Mutating a nanobody against an Albugo thioredoxin domain

The surface that the nanobody covered on its target, a thioredoxin domain-containing protein from Albugo, was largely hydrophobic. It comprised one face of a helix, a neighboring strand, and a second helical segment running into a loop rich in leucine and isoleucine. All structures and binding outcomes described here were computed, and none was measured in a laboratory.

Target sequence: MMEVSQSVKDADHWNQILAISEQKLVVVDLHKSWCGPCKIMEPTYKRLIAEIENAQERLLFVSLDQSMLLIETENTPSCKPRFLLFRERKPIVEIAGANAPKLEFLVRQHCPSLKSNDEDP

Starting nanobody sequence: EVQLVESGGGLVQPGGSLRLSCAASGRTSSIYIMGWFRQAPGKGRELVASISRRSGRTYYPDSVEGRFTISRDNAKRMVYLQMNSLRAEDTAVYYCAADDSRGGIGIAAYWGQGTQVTVSS

Residues are numbered sequentially along each chain, without an antibody numbering scheme. In the starting model, binder residues I33, F37 and L47 gathered around target L70, while the third binding loop, CDR3, reached across to target W14. Each variant was made from, and compared with, the parent sequence, meaning the best binder found up to that point.

Changing R to Y at position 102, I to R at 107 and A to K at 109, all in CDR3, likely made a far looser binder. Binder R102 and A109 had only grazed the target, but I107 had nestled against target A11, W14, M68 and L69. The variant could not be placed reliably. A charge in that hydrophobic site was a plausible cause, though the mutations were not separated.

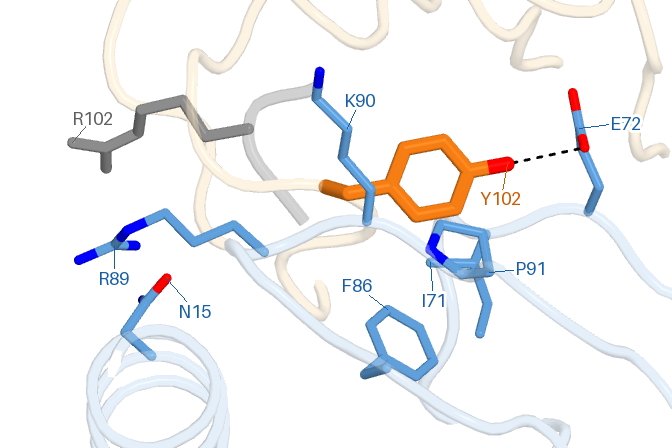
R to Y at position 102 near target N15 and R89, with the old side chain gray, the new one orange and target residues blue. Throughout, dashed lines are the polar contacts of just the one model drawn; the text goes by what most predictions agree on, which may be fewer bonds.

When G to P at position 35 in CDR1 was modeled with G to N at 106 and I to Q at 107, the complex was greatly destabilized. Binder G35 had brushed target L70, and G106 had formed a backbone hydrogen bond with it. No dependable binding mode emerged, perhaps because flexible glycines were lost while a polar amide replaced the hydrophobic I107.

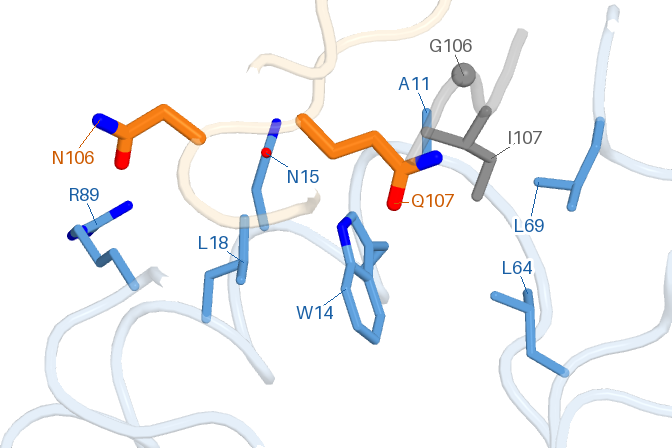
I to Q at position 107 and G to N at 106, overlaid on the parent pose near target A11, W14 and L69.

Benchmarked against the parent sequence, the variant with Y to F at position 59 in CDR2 and I to P at 105 ranked far lower for predicted binding. Binder Y59 had made little contact beyond skimming target T73, whereas I105 had rested on target W14, L69 and F86. The new arrangement was uncertain, but proline may have shortened that reach and constrained the loop.

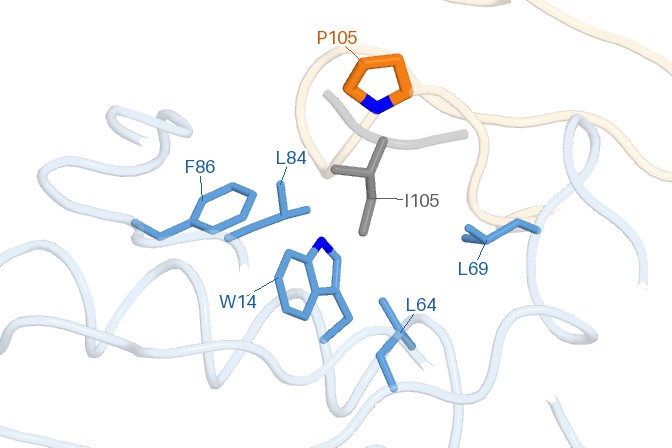
I to P at position 105, overlaid on the parent pose beside target W14, L69 and F86.

Introducing I to P at position 107 and A to D at 109 lowered the predicted affinity. Proline would offer less hydrophobic reach toward target W14 and M68, and aspartate put a charge where the binder had passed close to target A11. Without a trustworthy structure, either remained a possible cause.

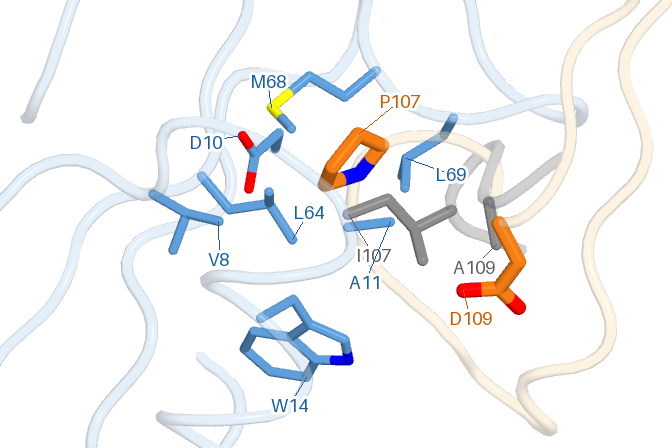
I to P at position 107 and A to D at 109, superimposed on the parent pose near target A11, W14 and M68.

The complex bearing G to L at position 103, I to L at 107 and A to L at 108 was likely far looser than that of the parent sequence. Binder G103 had lain lightly against target W14, L18 and F86. Binder A108 had touched target L70 and hydrogen bonded, backbone to backbone, with M68. The model found no convincing fit, suggesting that hydrophobicity alone was insufficient, without showing which leucine was responsible.

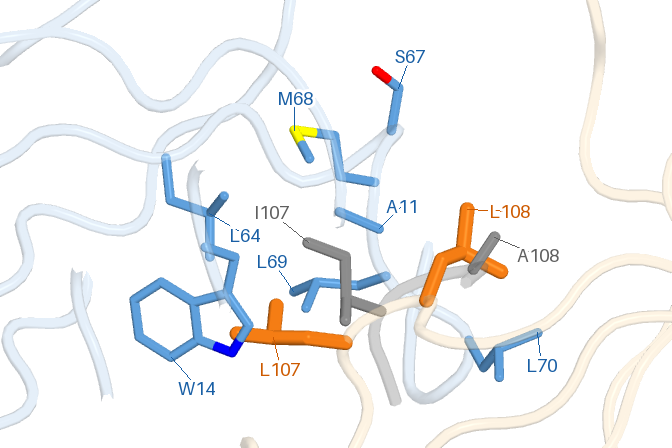
I to L at position 107 and A to L at 108, with target W14, M68, L69 and L70.

By the model's reckoning, I to N at position 107 gave a weaker binder, with no well-defined position on the target. This mutation was made alone. Asparagine is near isoleucine in size, but its amide needs hydrogen bond partners, which the largely nonpolar site formed by target A11, W14, M68 and L69 probably supplied poorly.

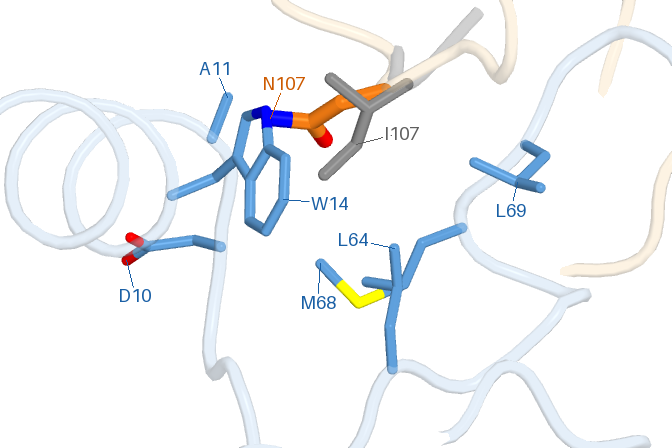
I to N at position 107, laid onto the parent pose among target A11, W14, M68 and L69.

Combining D to G at position 99 in CDR3 with I to L at 107 likely made a looser binder. Binder D99 had been at the fringe of target L70. Leucine preserved the hydrophobicity of I107 but branches farther from the backbone, so shape may have mattered. The placement was unreliable, however, and the glycine could also have contributed.

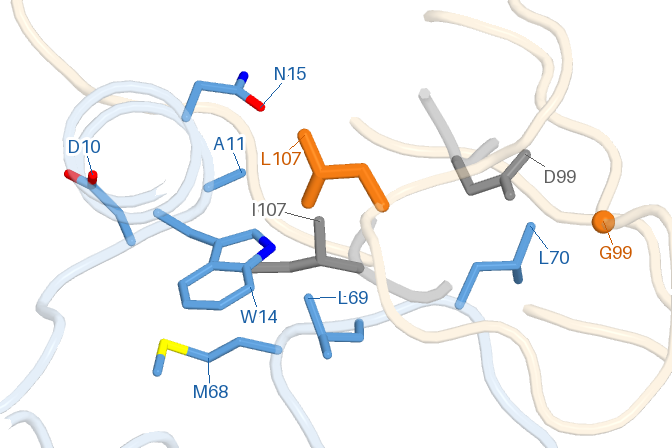
I to L at position 107 and D to G at 99, with target W14, M68, L69 and L70.

When Y to G at position 59 and A to M at 108 were modeled, the complex was strongly destabilized and its geometry left unresolved. The glycine removed an aromatic ring near target T73. The long methionine may have crowded the spot where binder A108 had met target M68 and L70.

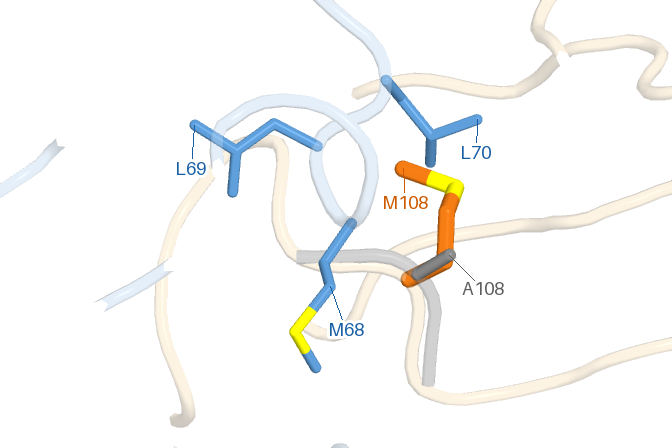
A to M at position 108, overlaid on the parent pose beside target M68, L69 and L70.

The variant with G to I at position 35, G to I at 103 and I to W at 105 ranked far below the parent sequence for predicted binding. All the mutations added bulk, the first near target L70 and the others near target W14. Crowding was a reasonable guess, but no credible complex was available to locate it.

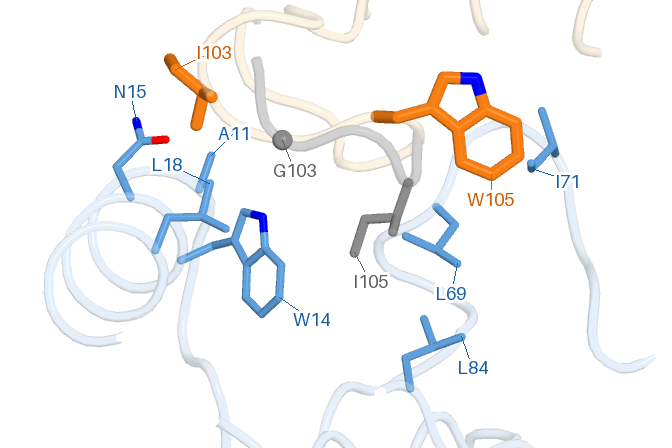
I to W at position 105 and G to I at 103, superimposed on the parent pose near target W14, L18 and L69.

Introducing G to S at position 35 and S to V at 50 in CDR2 sharply lowered the predicted affinity and left the binding mode unclear. Binder S50 had hydrogen bonded to the backbone of target L70, which a valine side chain cannot do. That loss may have mattered, as may the added side chain at 35.

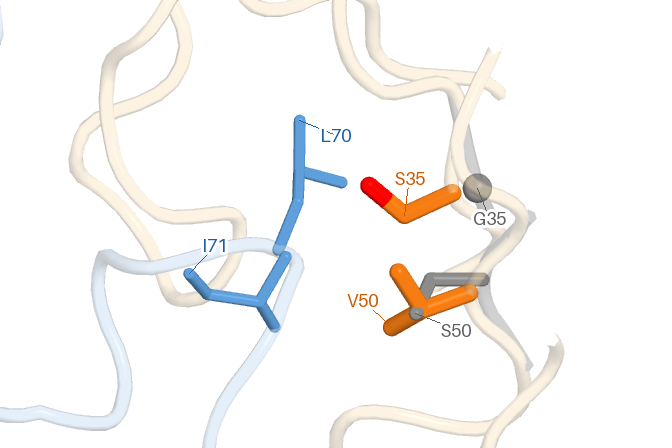
S to V at position 50 and G to S at 35, laid onto the parent pose by target L70 and I71.

With G to D at position 106 alone, the complex was likely looser. Binder G106 had lain close enough to target L70 for their backbones to hydrogen bond. The variant had no reliable placement, and a carboxylate was presumably hard to accommodate against this hydrophobic loop.

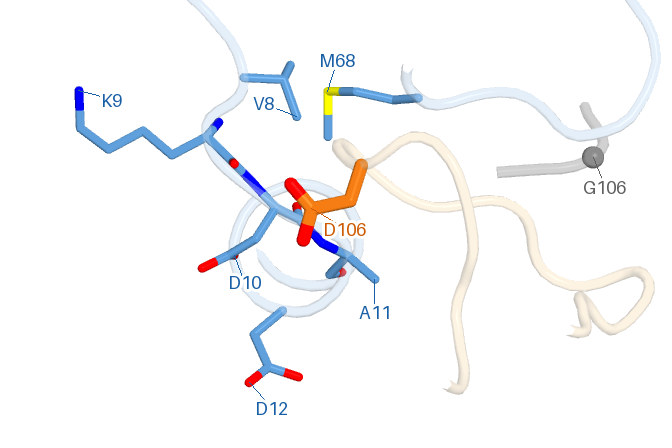
G to D at position 106, overlaid on the parent pose, with target D10, A11, D12 and M68.

By the model's reckoning, Y to R at position 59 together with G to H at 104 in CDR3 gave a stronger binder. Binder R59 leaned on target I71, a contact suited to the long aliphatic stem of arginine. H104 brushed target R89, where the glycine had made no lasting contact. Elsewhere, binder D62 met target N75, and the backbone of binder G103 hydrogen bonded to target W14. Neither mutation could be credited alone, and both passed into the new parent sequence.

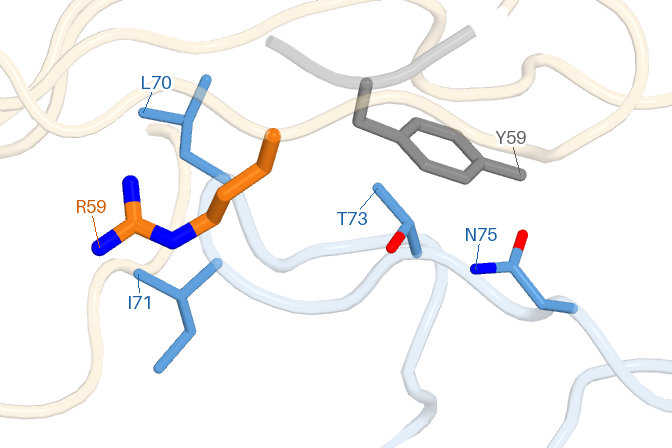
Y to R at position 59, with target L70, I71, T73 and N75.

The mutation G to S at position 106 likely made a looser binder than this parent sequence. The backbone hydrogen bond to target L70 disappeared, and the serine only skimmed L70 and I71. The whole binder shifted: its L47 and S50 lost target L70, and its D62 lost N75. New hydrogen bonds, from binder R45 to target A11 and D12 and from R59 to L69, apparently did not compensate. The serine was not kept.

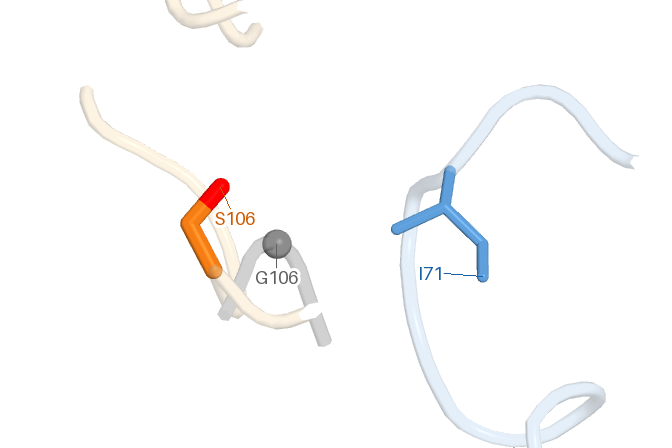
G to S at position 106, beside target I71.

When G to L at position 103 was modeled alone, the complex was greatly stabilized. The backbone hydrogen bond to target W14 remained, and the new side chain settled against W14, N15 and L18, probably burying helix surface that glycine had left uncovered. The same leucine had appeared in an earlier, much weaker variant, but with different companion mutations and a different parent. It now joined the parent sequence.

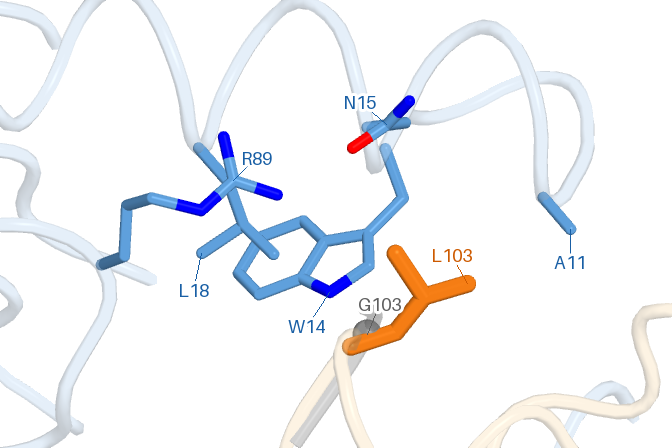
G to L at position 103, with target W14, N15 and L18.

Benchmarked against the updated parent sequence, G to S at position 106 with A to P at 108 ranked far lower for predicted binding. Proline lacks a backbone NH and restricts the chain, so it may have disrupted the hydrogen bond to target M68 while serine disturbed the one to L70. The complex was too uncertain to confirm this.

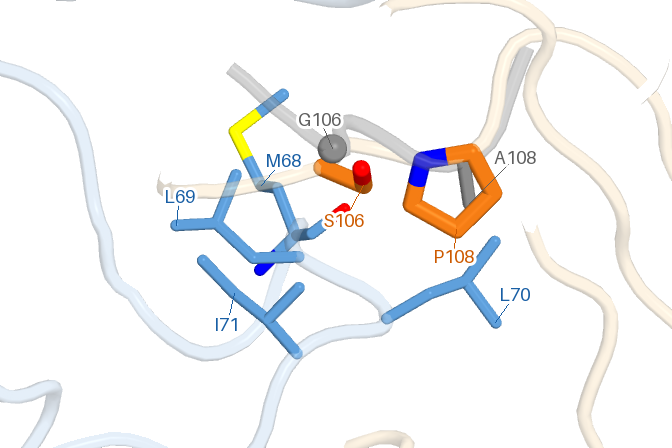
A to P at position 108 and G to S at 106, overlaid on the parent pose along target M68 to I71.

Introducing D to G at position 99, G to S at 106 and A to P at 108 raised the predicted affinity. Binder S106 kept the backbone hydrogen bond with target L70, added hydrogen bonds to the backbone of L70 and I71, and lay snugly against both. P108 gave up the bond to target M68 but stayed on L70. Binder F37 reached target M68, D62 hydrogen bonded to N75, and I105 moved from L84 and F86 toward L69. Only G99 distinguished this variant from the previous one, yet it still merely grazed target L70. Contacts did not explain the reversal, though glycine may have freed CDR3 to accommodate the serine and proline. All three mutations were kept.

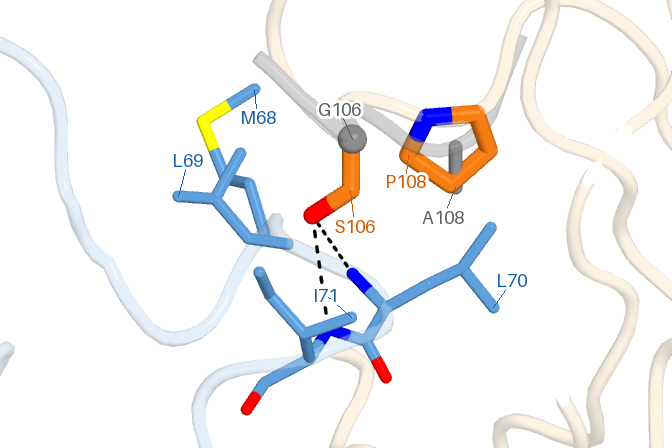
G to S at position 106 and A to P at 108, with target M68, L69, L70 and I71.

This variant was the best overall, with a confidently modeled interface and far stronger predicted binding than the starting nanobody. It carried R59, G99, L103, H104, S106 and P108.

Final nanobody sequence: EVQLVESGGGLVQPGGSLRLSCAASGRTSSIYIMGWFRQAPGKGRELVASISRRSGRTRYPDSVEGRFTISRDNAKRMVYLQMNSLRAEDTAVYYCAAGDSRLHISIPAYWGQGTQVTVSS

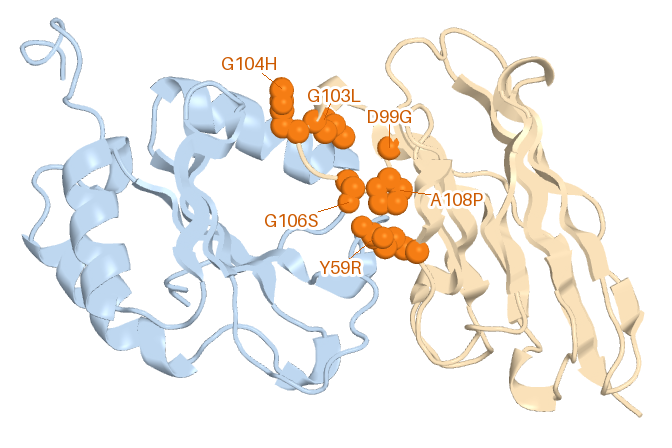
The final complex, with the target pale blue, the binder pale orange and the side chains that differ from the start as orange spheres.

The predictions favored a binder that gripped both the target loop at L70 and the helix at W14. Around target L70, they favored hydrophobic I33, F37 and L47, with small hydrogen-bonding side chains at 50 and 106. Serine at 106 and proline at 108 were favored only together with glycine at 99. Around target W14, they favored leucine at 103, the clearest single gain, and isoleucine at 105 and 107. At the rim, binder H104 lay on target K90 and P91, while Y60 and D62 hydrogen bonded to N75.

The predictions disfavored aspartate at 106 and asparagine at 107. Every other replacement of I107 also occurred in a weaker variant, as did replacements of G35, S50 or I105 and long side chains at 108. Those mutations were only tried in combinations, so they warranted caution rather than firm exclusion.